User: The target is a bacterial Ig-like domain-containing protein from unclassified Elusimicrobiota. Where does this nanobody sit on it?

Target: MKSVVKNAFDSLKIKPVAPVRPIVDFPVQNETIYSSHYTIRVSASEKAESVDVSIDQGTWQACRKSEGFWWYDWSGFDNGEHEVTARTPGKGGRYLVATPVEFMVERPN

Starting nanobody: QLQLVESGGGLVQAGGSMRLSCAASRNVIIDYMGWHRQAPGKQRELVAKIVDGTIRYADSVKGRFTISRDNTKNTVYLQMNSLKVEDTAVYYCAALTYSTARWYWGQGTQVTVSS

Modelled complex:
Amino acid sequence: MKSVVKNAFDSLKIKPVAPVRPIVDFPVQNETIYSSHYTIRVSASEKAESVDVSIDQGTWQACRKSEGFWWYDWSGFDNGEHEVTARTPGKGGRYLVATPVEFMVERPN
Amino acid sequence: QLQLVESGGGLVQAGGSMRLSCAASRNVIIDYMGWHRQAPGKQRELVAKIVDGTIRYADSVKGRFTISRDNTKNTVYLQMNSLKVEDTAVYYCAALTYSTARWYWGQGTQVTVSS
């Protein structure tokens, strides 16, 4: 018992090295937005040099960094279903990409 | 460069069925594959997608459409049953590879549902 626990404890000292994918914090999955402006928030690794978002499979738009998060001020959008994802550069010219978030816009007429 | 080629569109009567295919030109890992559609005078909308192995459908097609994937052929399918006139649109295949963070779109295939 104790020798097995010691070996397991020693194995747990080895830290895995894995890239941290960005996360779209807001909007949350299946959120409904009722406003004409919305600020998207993304979390990324503290080492991230940049974060871009893509809305509705569109062009990648740069976020601004503030308060330890990445922000994109989004406006001019239509009612209906939308999707957002984010990317940050990774190693070797590759990217780390967030799991896409789906949400709804229901602005009053 | 990754190219997506749609096939299977055409004319069908309401209540009928049709199967769309989207084949990727390269044998690469594709993390997001899905179908979108755009009807005249409307914005493009999601129909169905497979993302990280999870399938999602638009509410308007649930129970009528089925998305599936053949990983050995890098091909995604959309089986469309119980078709309605409002399903008339150009259907586009979309893909995203996480390694390049690039969106890829097919040229689209017309689906016309007649009453």

Model: It covers several strands and adjoining loops. Its CDR3 lies by target Trp60, Arg87, Tyr95 and Val97, while CDR1 and CDR2 meet target Arg21, Glu83, Pro100 and Glu102. Numbering is sequential along each chain, with no antibody scheme. Every structure and outcome here is computed, and none is measured.

User: Is it true that R56K+Y98T would leave binding unaffected?

Model: No, predicted binding drops sharply. Binder Arg56 forms a salt bridge with target Glu102, and binder Tyr98 rests against target Val97. Lysine keeps the charge with less reach, and threonine removes the ring. The variant cannot be placed reliably, and either mutation could be responsible.

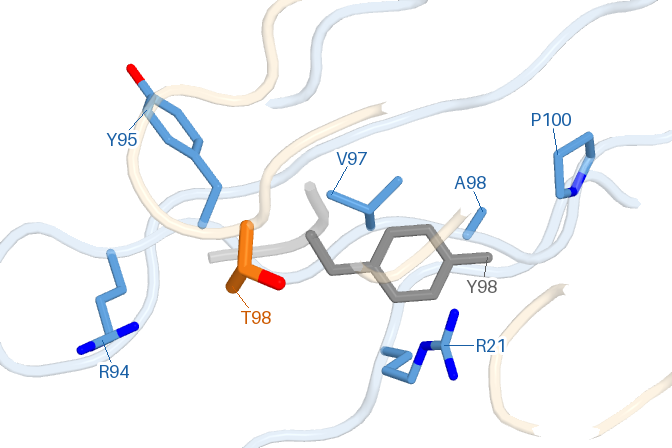
Y98T near target Tyr95 and Val97, with the old side chain gray, the new one orange and target residues blue. Only one of the repeated predictions is pictured each time, with dashes for its possible hydrogen bonds; some don't hold up in repeat predictions, and the text doesn't count them.

User: Would D52S+W103H bind any differently from the starting design?

Model: Yes, far more weakly in the prediction, with no dependable placement. Binder Asp52 pairs with target Arg21, while binder Trp103 hydrogen-bonds to target Ser54 and lies against Gln57 and Trp60. Losing the charge, shrinking the ring or both may matter.

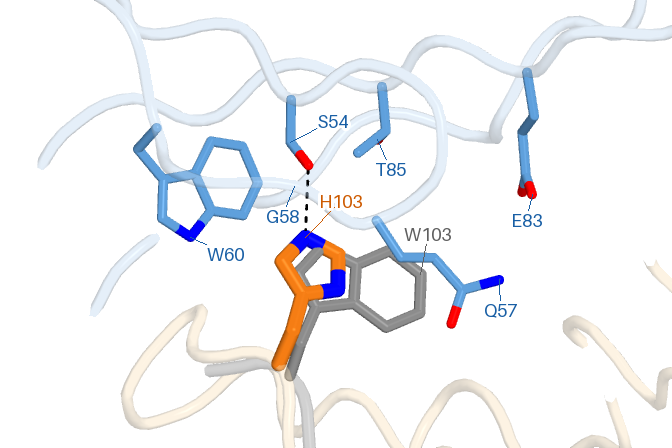
W103H beside target Ser54, Gln57 and Trp60.

User: Claim: W103Q and the starting design bind about equally. True or false?

Model: False; the variant is predicted to bind much worse, and its position becomes uncertain. Glutamine can hydrogen-bond, but it probably cannot replace the broad indole surface against target Gln57 and Trp60.

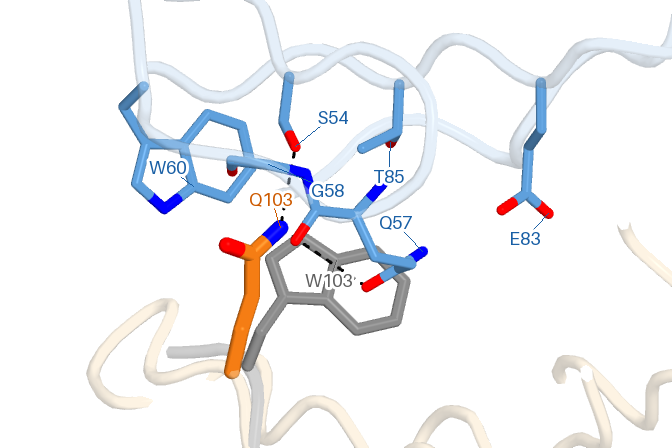
W103Q among target Ser54, Gln57 and Trp60.

User: Where does Y98Q+W103R land relative to the start?

Model: Far below it in predicted binding. The rings that meet target Val97 and Trp60 both give way to flexible polar chains, and no clear complex emerges. Lost packing is a plausible cause, though this round cannot apportion it.

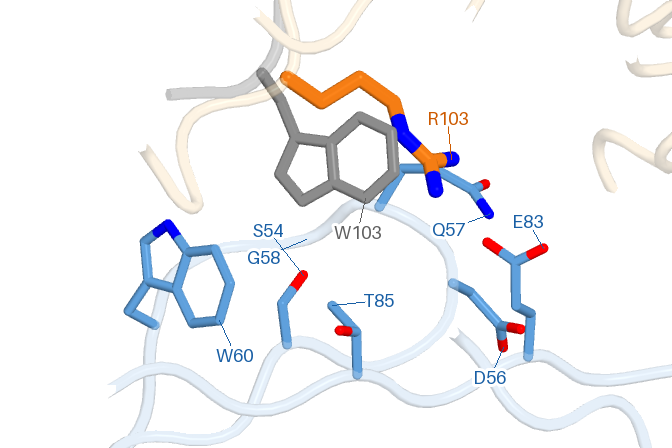
W103R laid onto the earlier pose, near target Ser54, Gln57 and Trp60.

User: Is it true that A101D+W103T would leave binding unchanged?

Model: No, computed binding falls steeply, leaving no trustworthy arrangement. Binder Ala101 nestles against target Arg87 and Tyr95, and its backbone hydrogen-bonds to target Trp60 and Arg87. Aspartate may fit poorly despite the nearby positive charge, but removing binder Trp103 could also explain the fall.

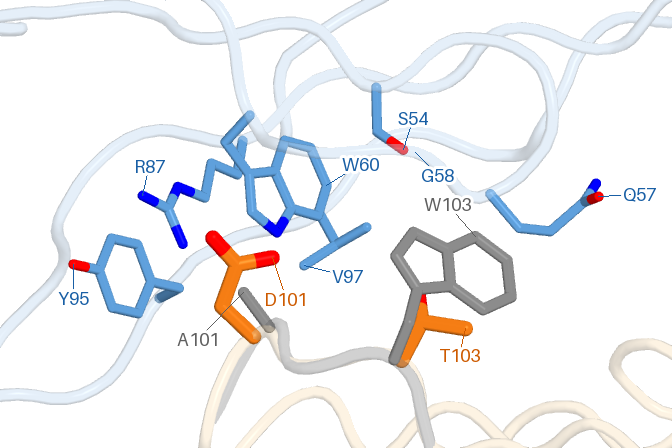
A101D+W103T laid onto the earlier pose, with target Gln57, Trp60, Arg87 and Tyr95.

User: Would Y32L bind any differently?

Model: Yes, it is expected to bind far more weakly. Binder Tyr32, in CDR1, hydrogen-bonds to target Glu83 and leans on both Glu83 and Pro100. The variant has no settled placement, plausibly because leucine offers neither the hydroxyl nor the flat ring.

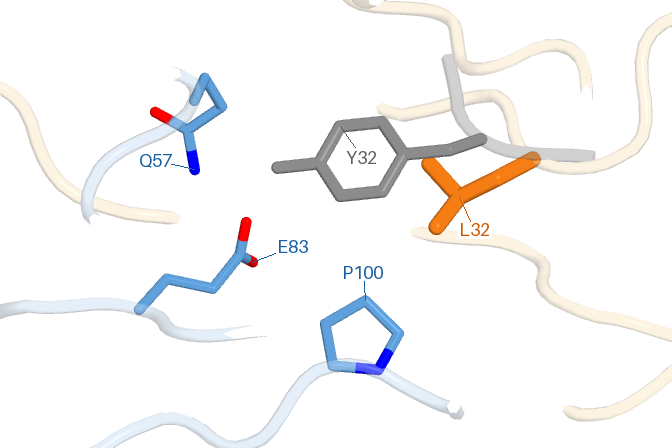
Y32L beside target Gln57, Glu83 and Pro100.

User: Claim: T100I+R102E binds about as well as the start. True or false?

Model: False; it is predicted to bind better and becomes the best design so far. In CDR3, binder residue 100 only grazes target Tyr95 before and after. Binder Arg102 has no steady partner, and the new glutamate just brushes target Trp60. These contacts explain little. Reversing the charge may suit nearby target Arg87, but neither mutation is tested alone.

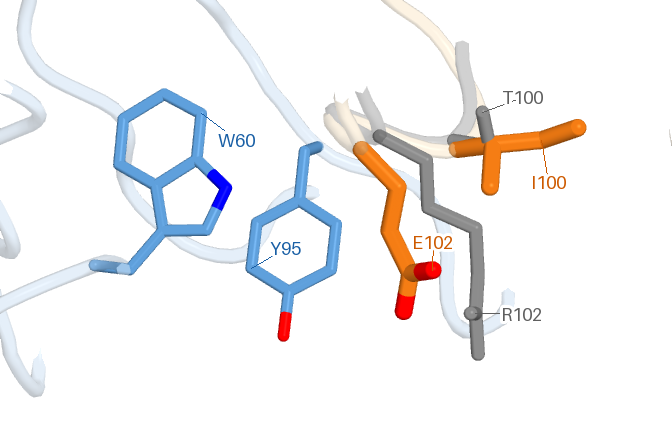
T100I+R102E with target Trp60 and Tyr95.

User: Where does adding T97I+S99D land relative to that design?

Model: Above it in predicted binding, so both mutations carry forward. Binder residue 97 makes no lasting target contact in either form. Binder Asp99, like the serine, lies against target Arg94 and shares a backbone hydrogen bond with target Tyr95. An acid may complement that arginine, but the unchanged contacts leave the gain unexplained.

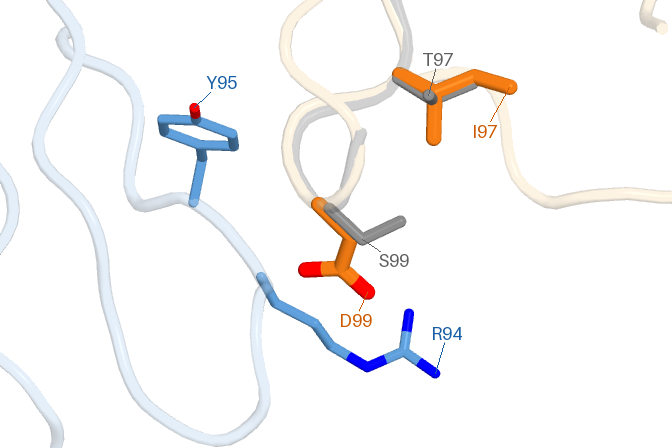
T97I+S99D with target Arg94 and Tyr95.

User: Is it true that adding D52E would leave binding unaffected?

Model: No, predicted binding rises, and the mutation is kept. In CDR2, Glu52 retains the salt bridge to target Arg21 and adds a hydrogen bond and packing with target Thr99. The extra methylene probably lets it reach both partners.

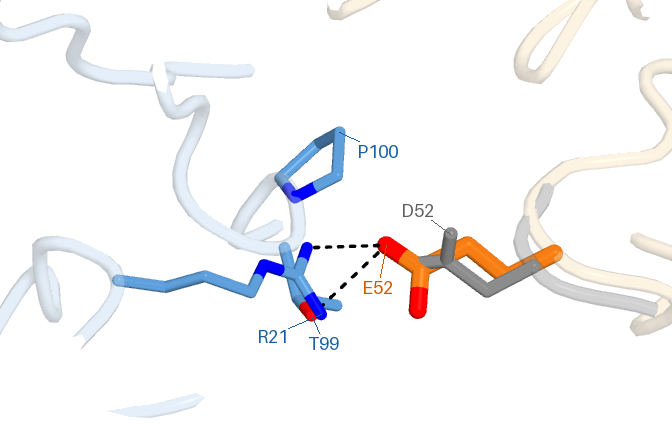
D52E near target Arg21, Thr99 and Pro100.

User: Would Y32W+Y98L bind differently from the best design so far?

Model: Yes, much more weakly, as modelled. Binder Tyr32 now hydrogen-bonds to target Gln57 and Glu83. Tryptophan touches both, but bonds only to Glu83 and loses target Pro100. Binder Leu98 merely skims target Tyr95 and Val97, and binder Glu52 stops pressing against target Thr99. The cost may be spread across these changes.

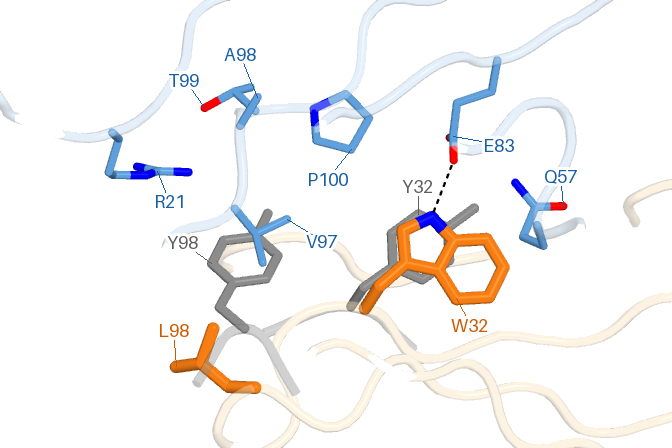
Y32W+Y98L with target Gln57, Glu83, Val97 and Pro100.

User: Claim: Y98F+W103L and the best design so far bind about equally. True or false?

Model: False; predicted binding is far worse, with no reliable docking. Phenylalanine keeps a ring for target Val97 but drops the hydroxyl. Leucine is smaller than tryptophan and cannot hydrogen-bond to target Ser54. Staying hydrophobic at both positions seems insufficient.

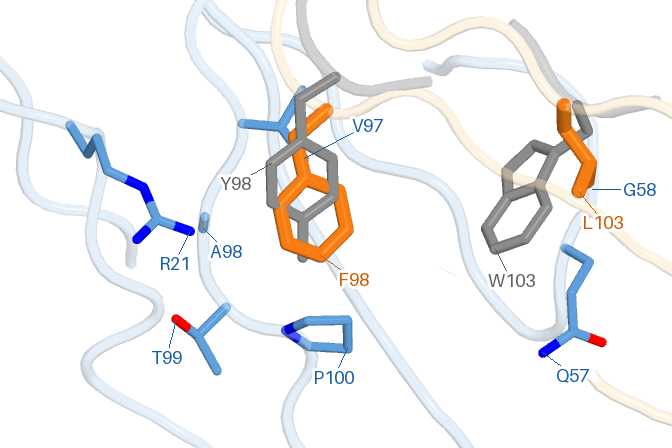
Y98F+W103L laid onto the earlier pose, near target Gln57 and Val97.

User: Where does Y98W+E102M land?

Model: Far below the best design so far in computed binding. In that design, binder Glu102 forms a salt bridge with target Arg87; neutral methionine loses it and hardly reaches target Trp60. Binder Trp98 still meets target Val97, but binder Val51 loses target Pro100 and binder Glu52 loses target Thr99. The missing charge or the larger ring might shift the fit.

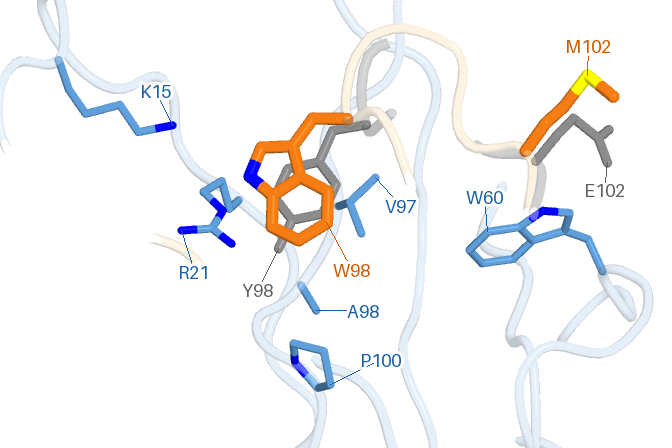
Y98W+E102M near target Trp60, Val97 and Pro100, with the old binder laid onto the new pose.

User: Is it true that A101M would leave binding unaffected?

Model: No, predicted binding drops heavily, and the complex is no longer well defined. Alanine's methyl fits against target Arg87 and Tyr95. A longer chain probably crowds them and disturbs the backbone hydrogen bonds to target Trp60 and Arg87.

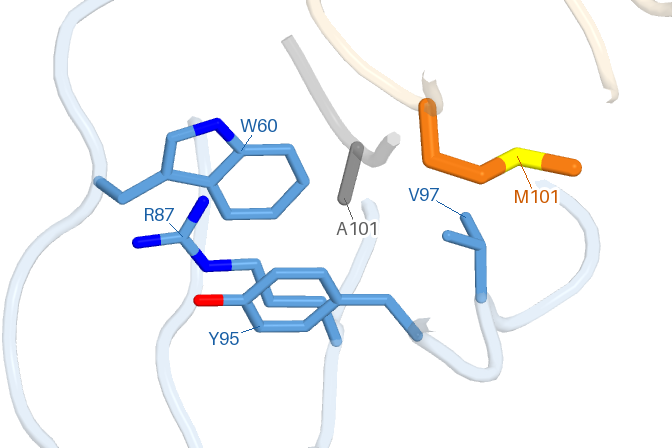
A101M laid onto the earlier pose, among target Trp60, Arg87 and Tyr95.

User: Would K49Y+E52Y bind any differently?

Model: Yes, far more weakly by prediction, without a credible placement. Binder Lys49 forms salt bridges with target Glu83 and Glu102, while binder Glu52 pairs with target Arg21. Tyrosines remove both CDR2 charges and add bulk, though their separate costs are unknown.

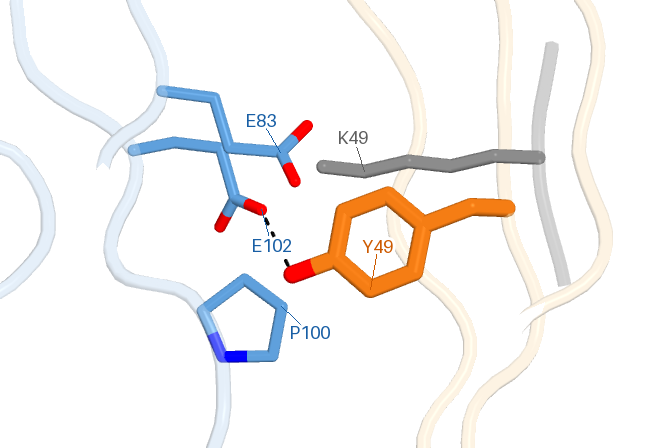
K49Y beside target Glu83, Pro100 and Glu102.

User: Claim: A101Y binds about as well as the best design so far. True or false?

Model: False; it is expected to bind much worse, and its orientation is unresolved. A ring could in principle stack with target Arg87 or Tyr95, but the space that alanine occupies appears too tight.

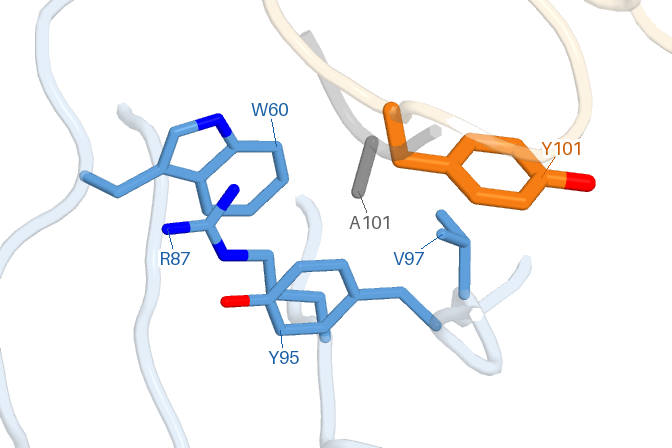
A101Y among target Trp60, Arg87 and Tyr95.

User: Where does Y32W+A101F land?

Model: Far below the best design so far in predicted binding, with no convincing complex. It enlarges both the residue facing target Glu83 and the one beside target Arg87 and Tyr95. Crowding at binder position 101 would fit the earlier rounds, although Y32W may contribute.

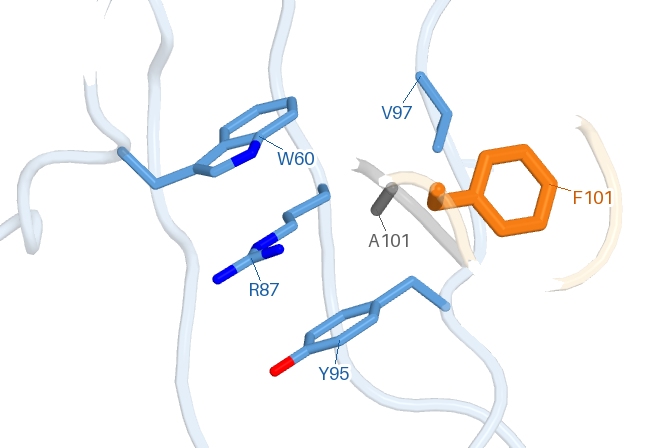
A101F near target Trp60, Arg87 and Tyr95.

User: Is it true that W103F would leave binding unchanged?

Model: No, modelled binding falls sharply. Phenylalanine still sits against target Gln57 and Trp60 and also meets Thr85, but the hydrogen bond to target Ser54 disappears. This suggests that the site needs the indole's combination of size and a hydrogen-bond donor.

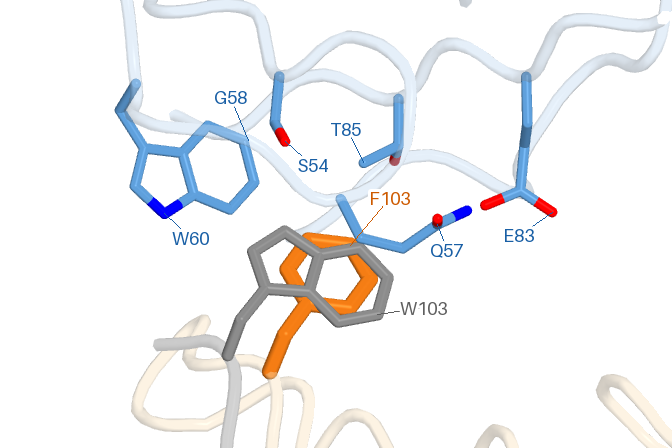
W103F with target Ser54, Gln57, Trp60 and Thr85.

User: Would Y32R bind differently from the best design so far?

Model: Yes, predicted binding is far weaker. Arginine forms no salt bridge with target Glu83, the tyrosine's partner. It instead hydrogen-bonds to target Thr85 and the Ala98 backbone, lies against Val97 and approaches the positive Arg21. Binder Tyr98 loses target Val97, and binder Glu52 loses its packing with target Thr99. Repulsion and displaced neighbours probably outweigh the new contacts.

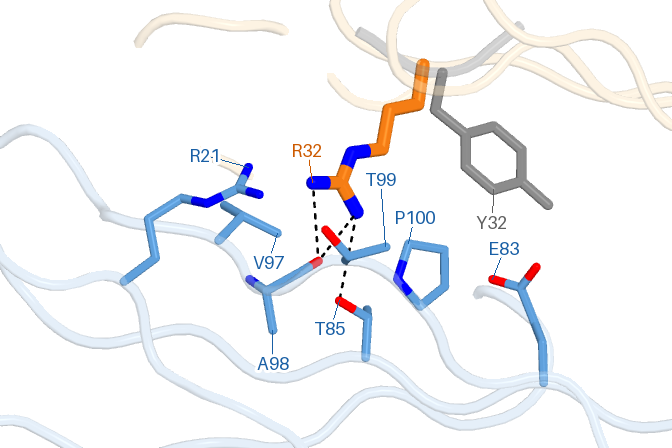
Y32R among target Arg21, Glu83, Thr85, Val97 and Ala98.

User: Which design is best overall?

Model: The one carrying D52E+T97I+S99D+T100I+R102E. It is predicted to bind far better than the start, with a confidently modelled interface.

Final sequence: QLQLVESGGGLVQAGGSMRLSCAASRNVIIDYMGWHRQAPGKQRELVAKIVEGTIRYADSVKGRFTISRDNTKNTVYLQMNSLKVEDTAVYYCAALIYDIAEWYWGQGTQVTVSS

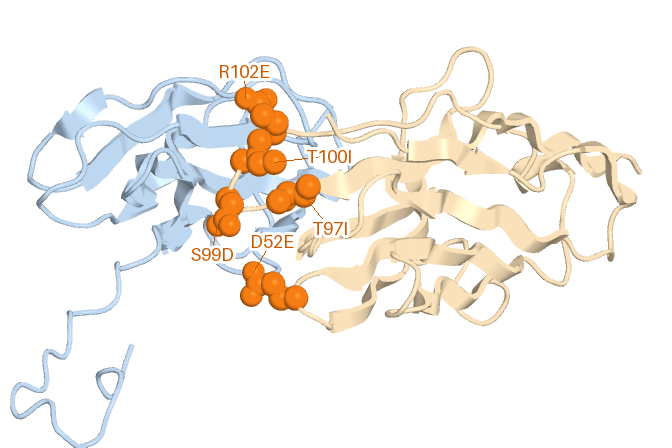
The final complex, with the target pale blue, the binder pale orange and side chains that differ from the start as orange spheres.

User: What does this target want from a binder?

Model: The predictions favor three binder residues most clearly, since single mutations test each. Tyr32 supplies a ring and hydroxyl for target Gln57, Glu83 and Pro100. Ala101 stays small where the backbone approaches target Trp60 and Arg87. Trp103 combines broad packing with a hydrogen bond to target Ser54.

Around them, the predictions favor complementary charges, most directly binder Glu52, which reaches target Arg21 and Thr99. Evidence from paired mutations is less certain, but supports binder Lys49 and Arg56 facing the target's glutamates, binder Asp99 and Glu102 near target Arg94 and Arg87, and binder Tyr98 against target Val97. Binder Ile97 and Ile100 accompany gains without a clear contact role.

Avoid bulk at binder position 101, replacing Tyr32 or Trp103 even with similar side chains, and removing the charges that form salt bridges.